Q: A lysine on one helix of the target, the transcriptional activator HlyU from Alphaproteobacteria, faces a cluster of aspartates on an antibody Fv. How should I read changes to this binder?

Target: MSLFAKLFGGKSKPDATPKPESKPELYAADFRIFVEPIKEANGYRVAARIEKDIDGVTKTHMMIRADTMSSEDDARVASLHKAQVFIDQMGDGIFG

Starting Fv: VH: QITLKESGPTLVKPTQTLTLTCTFSGFSSVISGTAESWIRQPPGKALEWLASINWNDKKFYNPSLKSRLTVTKDTSKNQVVLTMTNMDPVDTATYYCARNEDDSFSYWGQGTLVTVSS VL: DIQMTQSPSSLSTSVGDRVTITCRASQDIRFALAWYQQKPGKAPKLLIYDADILASGVASRFSGSGSGTDFTFTISSLQPEDVATYFCQQSYKFPFTFGQGTKLEIK

The two are predicted to dock like this:
Amino acid sequence: MSLFAKLFGGKSKPDATPKPESKPELYAADFRIFVEPIKEANGYRVAARIEKDIDGVTKTHMMIRADTMSSEDDARVASLHKAQVFIDQMGDGIFG
Amino acid sequence: QITLKESGPTLVKPTQTLTLTCTFSGFSSVISGTAESWIRQPPGKALEWLASINWNDKKFYNPSLKSRLTVTKDTSKNQVVLTMTNMDPVDTATYYCARNEDDSFSYWGQGTLVTVSS
Amino acid sequence: DIQMTQSPSSLSTSVGDRVTITCRASQDIRFALAWYQQKPGKAPKLLIYDADILASGVASRFSGSGSGTDFTFTISSLQPEDVATYFCQQSYKFPFTFGQGTKLEIK
Repeated sequence: MSLFAKLFGGKSKPDATPKPESKPELYAADFRIFVEPIKEANGYRVAARIEKDIDGVTKTHMMIRADTMSSEDDARVASLHKAQVFIDQMGDGIFG
Repeated sequence: QITLKESGPTLVKPTQTLTLTCTFSGFSSVISGTAESWIRQPPGKALEWLASINWNDKKFYNPSLKSRLTVTKDTSKNQVVLTMTNMDPVDTATYYCARNEDDSFSYWGQGTLVTVSS
Repeated sequence: DIQMTQSPSSLSTSVGDRVTITCRASQDIRFALAWYQQKPGKAPKLLIYDADILASGVASRFSGSGSGTDFTFTISSLQPEDVATYFCQQSYKFPFTFGQGTKLEIK
């Protein structure tokens, strides 16, 4: 079962094709933001995968927001900005 | 749709401990970045954030009130509980529970007025 | 703590007029700013989040703008049902803080 299905409350996966490889945006110390909006029937959901290496372990947070945008480009911009604010607010606390 | 409702005493004497319960229902597809929060508003004054408990059960408190506040969540009952010790007449306010989605308070309860007097 | 200062504190104007309310943050909050409407005896209602995004089901006459420290809320054509107090709120850093409010009345 994919993490995606859990996060969307049992919704069908929007696309079974492999996702394009994404390059991270580096932010504040050693955070890596992978901007990965999610294609849905009515647009693109604001989302990003946030990673940081802590004590030799890669920590990961899947940021998925309520916002959807009709444009993928708009969703990518929003996803990056939301991730940056989240990191500024929480720091390493985003990893639990 | 998500709904929230505050319950608890409406009259409390000075020095007593206030316990308020927020009961929520409904579901959202948003999981990460959500929180349930307590916010108060003294009559005619600005809103003041008190406490939040997020989807990872991490708790956040207004530093000015931290020593007096405890927030807990019971997901089996769909409840978030605020405890505030040593109540004083200046704590008279309408107390709201609210749910954060996308860094904003998207859903609010109706509020409950708590009066602190002898 | 990040202080939020609204201007004006109250305002009285006519149906159909354009209303502008400003909010200033004591430090850079990027775009992490929301606007709420509160009618007497009611809970606040979210109108605008992330400075300029209209919340679901909110009328298009409401809008927001700004980033950093200076933010503006606009009602393009005031309607009778818009009589309320309006608050800004920053969600950039804990503790979350609110503006003192702007009471909007109709002449």

A: Every structure and outcome here is a model's prediction, untested by experiment. Numbering is sequential along each chain. Binder residues are labelled heavy-chain or light-chain; all others, like that lysine, Lys82, are the target's.

Q: Light-chain Tyr49, in the framework, packs against Asp67 and hydrogen-bonds to it. Does phenylalanine in its place help or hurt?

A: It hurts predicted binding, and no reliable pose emerges. The hydroxyl may matter in this particular background.

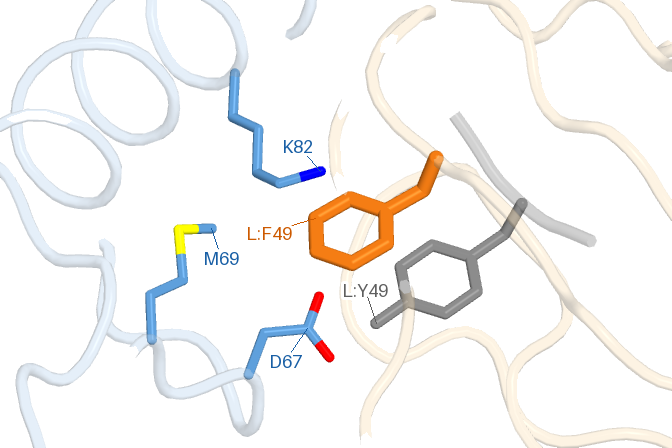
Phenylalanine (orange) in place of light-chain Tyr49 (gray), with target Asp67, Met69 and Lys82 (blue). Each close-up shows one of several predicted models, with close polar atoms joined by dashes; the text follows the consensus of the predictions, so the two can differ.

Q: Heavy-chain Ile31, in CDR-H1, makes no lasting contact. Does tyrosine in its place improve complementarity?

A: Yes, predicted binding improves greatly, making this the running best. The tyrosine lies against Arg45, Ile64, Arg65 and Ala66 and hydrogen-bonds to Arg45, while the backbone of heavy-chain Ser32 gains bonds to Ile64 and Arg65. The ring probably seats the whole loop.

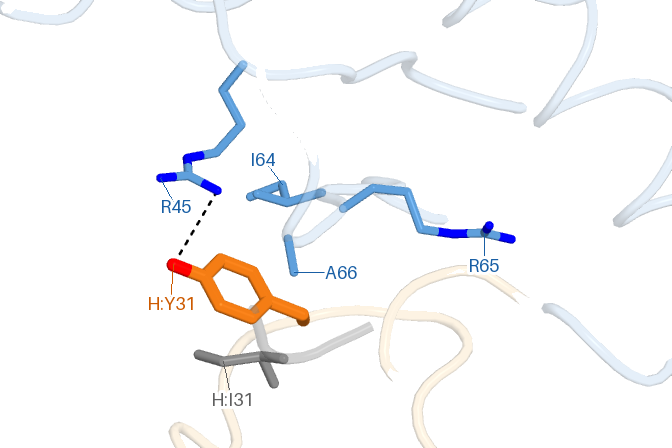
Tyrosine in place of heavy-chain Ile31, with Arg45, Ile64, Arg65 and Ala66, the old binder overlaid on the new pose.

Q: Is lysine in place of that well-packed heavy-chain Tyr31 worth pursuing?

A: No, it is predicted to bind far worse, with no dependable pose. Lysine likely fails to replace the flat ring and brings positive charge near Arg45 and Arg65.

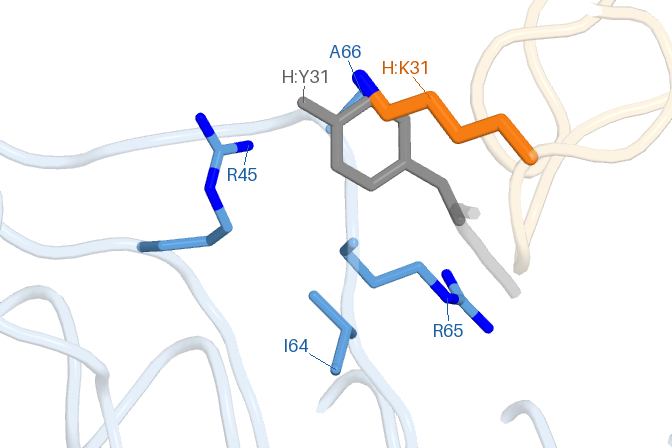
Lysine in place of heavy-chain Tyr31, overlaid on the earlier pose near Arg45 and Arg65.

Q: Heavy-chain Ser32 hydrogen-bonds with His61, Ile64 and Arg65. Does tyrosine in its place help or hurt?

A: It hurts, the model says. The new ring touches Ile64, but those bonds vanish, the pose shifts and heavy-chain Tyr31 loses much of its packing. The side chain seems too bulky.

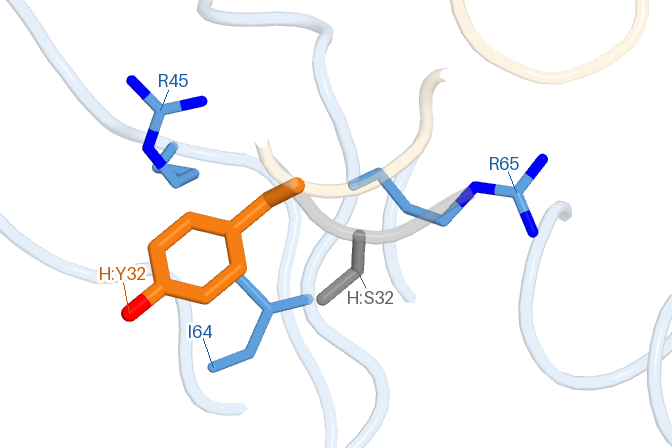
Tyrosine in place of heavy-chain Ser32, with Arg45, Ile64 and Arg65, the old binder overlaid on the new pose.

Q: Light-chain Arg30, in CDR-L1, forms a salt bridge with Asp88 and hydrogen bonds with Tyr27 and Gln84. Does aspartate in its place improve the fit?

A: No, computed binding worsens sharply, and the pose is uncertain. Aspartate probably falls short of those partners and repels Asp88.

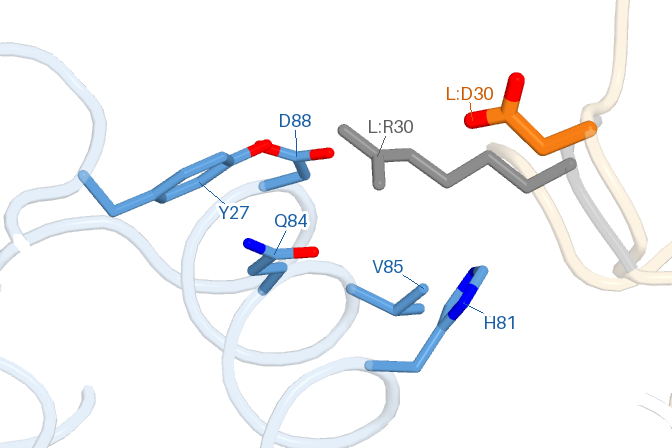
Aspartate in place of light-chain Arg30, overlaid on the earlier pose near Tyr27, Gln84 and Asp88.

Q: Is threonine in place of heavy-chain Ser32, the partner of His61, Ile64 and Arg65, worth pursuing?

A: Not for binding, which is predicted to stay about level. Threonine keeps the bonds to Ile64 and Arg65 and trades the His61 bond for packing, so an extra methyl apparently fits. Serine stays.

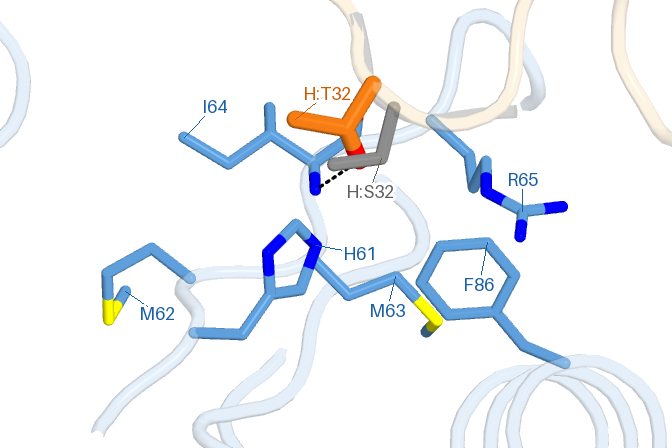
Threonine in place of heavy-chain Ser32, with His61, Ile64 and Arg65.

Q: Heavy-chain Ser104, in CDR-H3, has no consistent target contact. Does alanine in its place help or hurt?

A: It helps predicted binding and joins the running best. Alanine also stays clear of the target, but heavy-chain Val30 gains Lys6 and heavy-chain Asp102 gains Ala66, while heavy-chain Ser32 loses a bond to Ile64. The effect may be indirect, through loop shape.

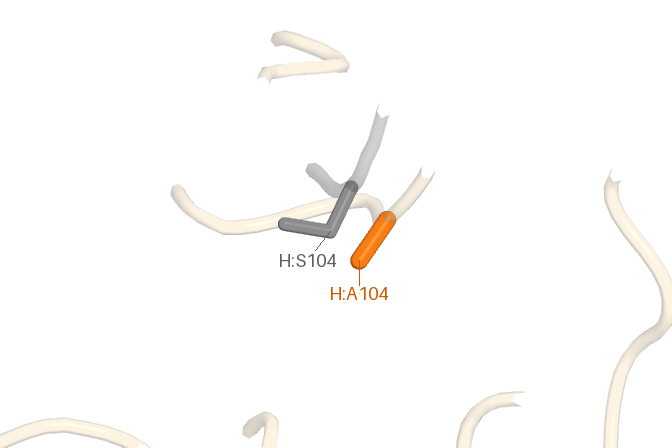
Alanine in place of heavy-chain Ser104, with no target residue close enough to draw.

Q: Light-chain Ile53, in CDR-L2, only grazes Asp67 and Met69. Does lysine in its place improve complementarity?

A: Yes, modelled binding improves, and the change is kept. Lysine rests against Met69, though heavy-chain Val30 loses Lys6. Its positive charge may ease repulsion between Asp67 and the binder's nearby aspartates.

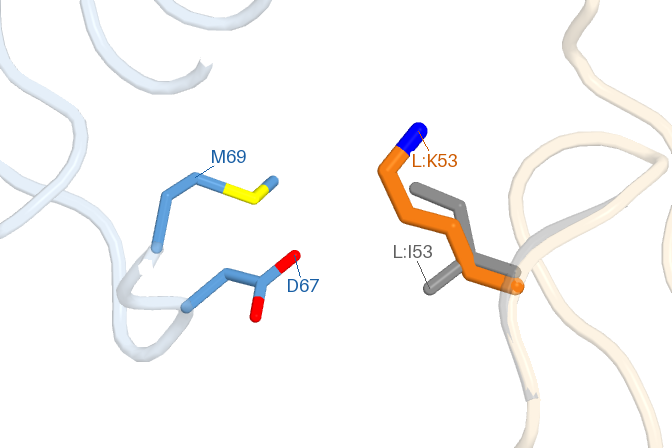
Lysine in place of light-chain Ile53, with Asp67 and Met69.

Q: Is isoleucine in place of light-chain Arg30, which holds Tyr27, Gln84 and Asp88, worth pursuing?

A: No, it is expected to bind worse. Isoleucine merely brushes Val85 and Asp88. Since it brings no repelling charge, the result suggests that arginine's own polar contacts matter.

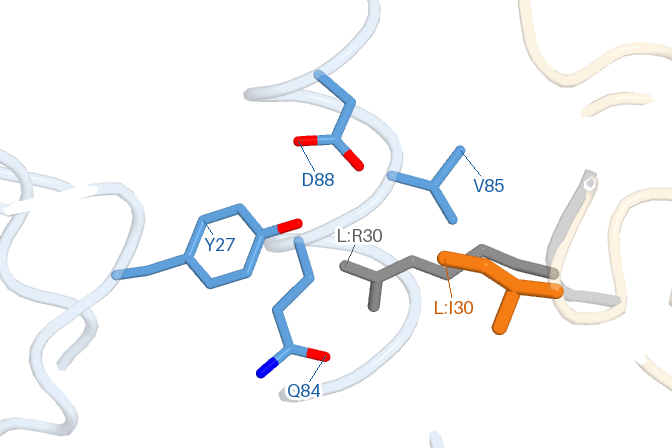
Isoleucine in place of light-chain Arg30, with Tyr27, Gln84, Val85 and Asp88.

Q: Heavy-chain Ser32 still bonds with His61, Ile64 and Arg65. Does glutamate in its place help or hurt?

A: It hurts badly in the prediction. Those bonds survive, but heavy-chain Trp55 loses His61 and the CDR-H3 contacts rearrange. Crowding a charge into this spot may be costly; the contacts alone don't explain so large a drop.

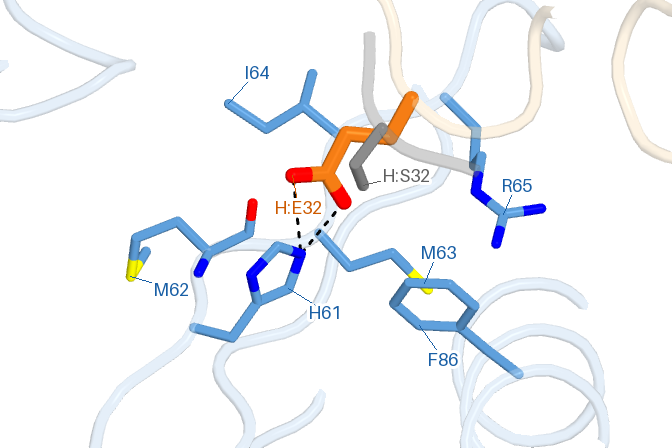
Glutamate in place of heavy-chain Ser32, with His61, Ile64, Arg65 and Phe86.

Q: Heavy-chain Tyr31 covers Arg45 and Ile64 through Ala66, hydrogen-bonding to Arg45. Does phenylalanine in its place improve the fit?

A: No, predicted binding is essentially unchanged, so tyrosine stays. Phenylalanine keeps the packing without the hydrogen bond, suggesting that the ring does the work.

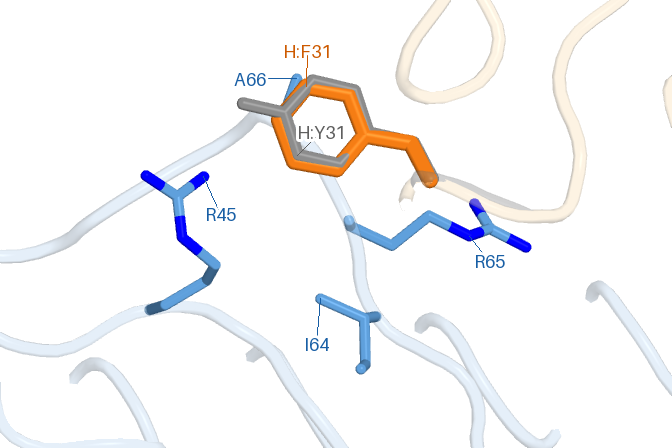
Phenylalanine in place of heavy-chain Tyr31, with Arg45, Ile64, Arg65 and Ala66.

Q: Light-chain Phe31, in CDR-L1, lies against His81, Lys82 and Val85. Is lysine in its place worth pursuing?

A: Not for binding, which is computed to be about the same. Lysine finds no stable partner, but gains elsewhere, including heavy-chain Ser32 against Phe86, may compensate. Phenylalanine stays.

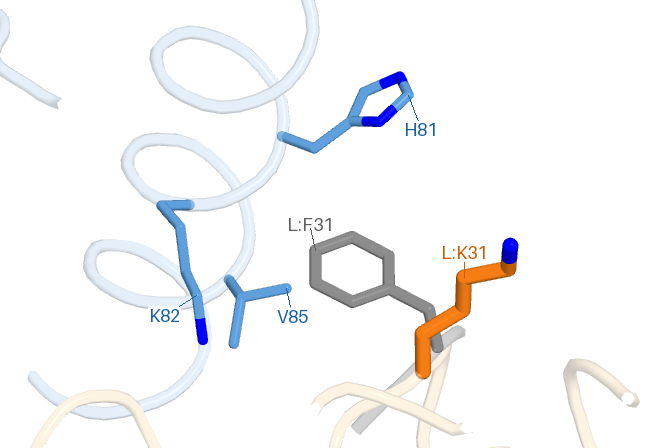
Lysine in place of light-chain Phe31, with His81, Lys82 and Val85.

Q: Neighbouring light-chain Ala32 makes no lasting contact. Does valine in its place help or hurt?

A: It helps in the model, giving a new running best. Valine reaches Val85, probably filling a small hydrophobic gap beside the helix. Heavy-chain Ser32 also gains packing against Met63 and Phe86, while heavy-chain Tyr31 loses its Arg45 hydrogen bond.

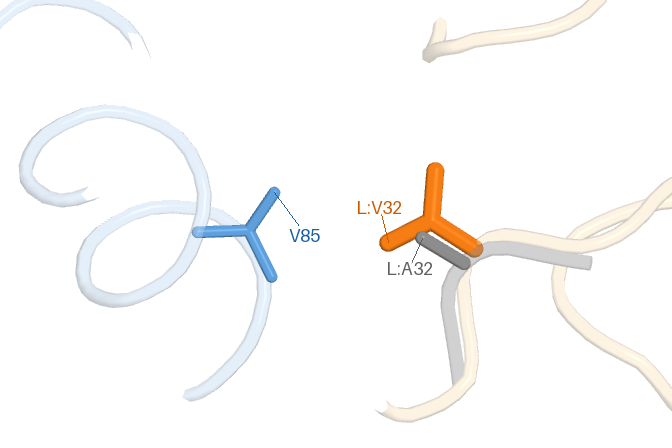
Valine in place of light-chain Ala32, with target Val85.

Q: Light-chain Asp50, in CDR-L2, forms a salt bridge with Lys82 and sits near Asp67. Does glutamate in its place improve complementarity?

A: No, predicted binding worsens. Glutamate has the same neighbours, but heavy-chain contacts reshuffle, with packing against Met63 and Ala66 among the losses. The longer side chain may nudge the binder out of position.

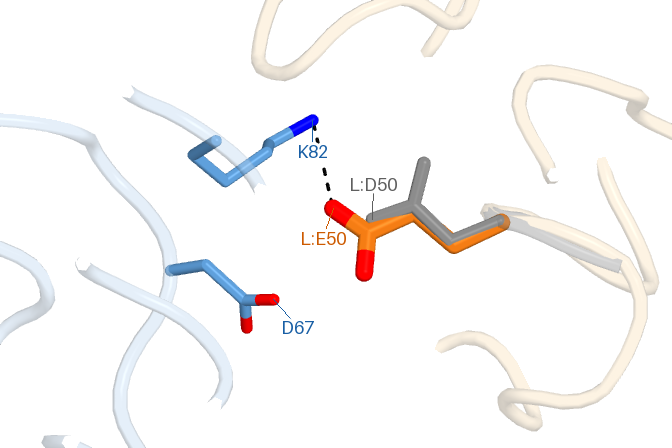
Glutamate in place of light-chain Asp50, with Asp67 and Lys82.

Q: Heavy-chain Val30, in CDR-H1, touches Leu3 and Lys6. Is serine in its place worth pursuing?

A: Not for binding; the prediction hardly moves, and valine stays. Serine gives up that packing, so contact with the target's N-terminal helix seems to contribute little.

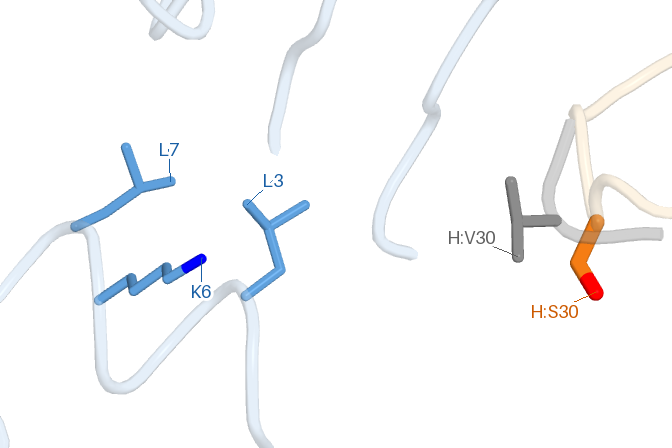
Serine in place of heavy-chain Val30, with Leu3, Lys6 and Leu7.

Q: Light-chain Tyr49 still packs and hydrogen-bonds with Asp67. On the current running best, does phenylalanine in its place help or hurt?

A: Neither, in this prediction, so tyrosine stays. The ring still meets Asp67, and light-chain Lys53 forms a salt bridge there. That lysine, absent from the earlier phenylalanine variant, may cover for the missing hydroxyl.

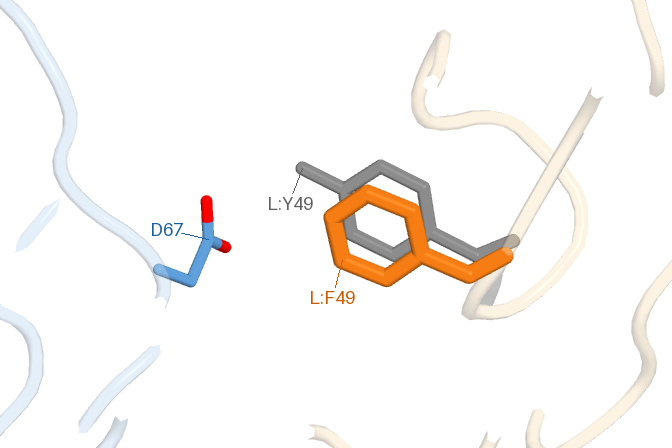
Phenylalanine in place of light-chain Tyr49, with Asp67.

Q: Heavy-chain Tyr31 now covers Arg45 and Ile64 through Ala66 without a hydrogen bond. Does phenylalanine in its place improve the fit here?

A: No, modelled binding is about the same, and tyrosine is retained. The ring's packing persists, again suggesting that the hydroxyl is dispensable.

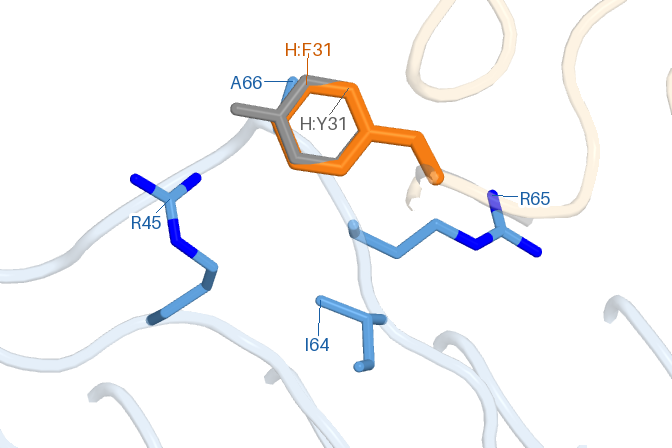
Phenylalanine in place of heavy-chain Tyr31, beside Arg45, Ile64, Arg65 and Ala66.

Q: Heavy-chain Trp55, in CDR-H2, rests on His61, Phe86 and Met90. Is asparagine in its place worth pursuing?

A: Not for binding, which is predicted to be similar, so tryptophan stays. Asparagine holds no steady contact, but heavy-chain Phe60 picks up Met90, perhaps offsetting the loss.

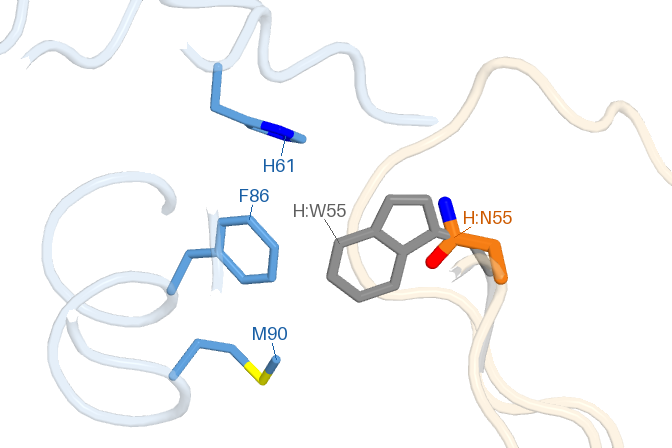
Asparagine in place of heavy-chain Trp55, with His61, Phe86 and Met90.

Q: Which design is best overall?

A: The one combining heavy-chain Tyr31 and Ala104 with light-chain Lys53 and Val32. It is predicted to bind far better than the start, with a confidently modelled interface.

Its sequence: VH: QITLKESGPTLVKPTQTLTLTCTFSGFSSVYSGTAESWIRQPPGKALEWLASINWNDKKFYNPSLKSRLTVTKDTSKNQVVLTMTNMDPVDTATYYCARNEDDAFSYWGQGTLVTVSS VL: DIQMTQSPSSLSTSVGDRVTITCRASQDIRFVLAWYQQKPGKAPKLLIYDADKLASGVASRFSGSGSGTDFTFTISSLQPEDVATYFCQQSYKFPFTFGQGTKLEIK

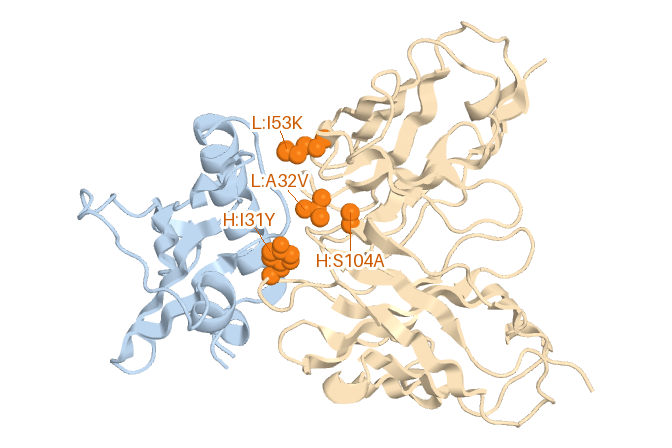
The whole complex, target pale blue and binder pale orange, with side chains that differ from the start as orange spheres.

Q: What does this target want from a binder?

A: Along the target's stretch from His61 to Ala66, the predictions favor an aromatic ring at heavy-chain position 31, followed by a small, neutral serine or threonine. Against the helix bearing Lys82, Val85 and Asp88, they favor light-chain Asp50, Val32 and Arg30, respectively. They also prefer light-chain Lys53 near Asp67 and Met69, and heavy-chain Ala104 beside the CDR-H3 aspartates that engage Lys82.

They disfavor lysine at heavy-chain 31, bulky or acidic residues at heavy-chain 32, losing the arginine at light-chain 30 and lengthening the acid at light-chain 50. The hydroxyl of light-chain Tyr49 matters in one background but not another. Heavy-chain Val30 and Trp55 and light-chain Phe31 each tolerate a polar replacement, so a modelled contact is not always a necessary one.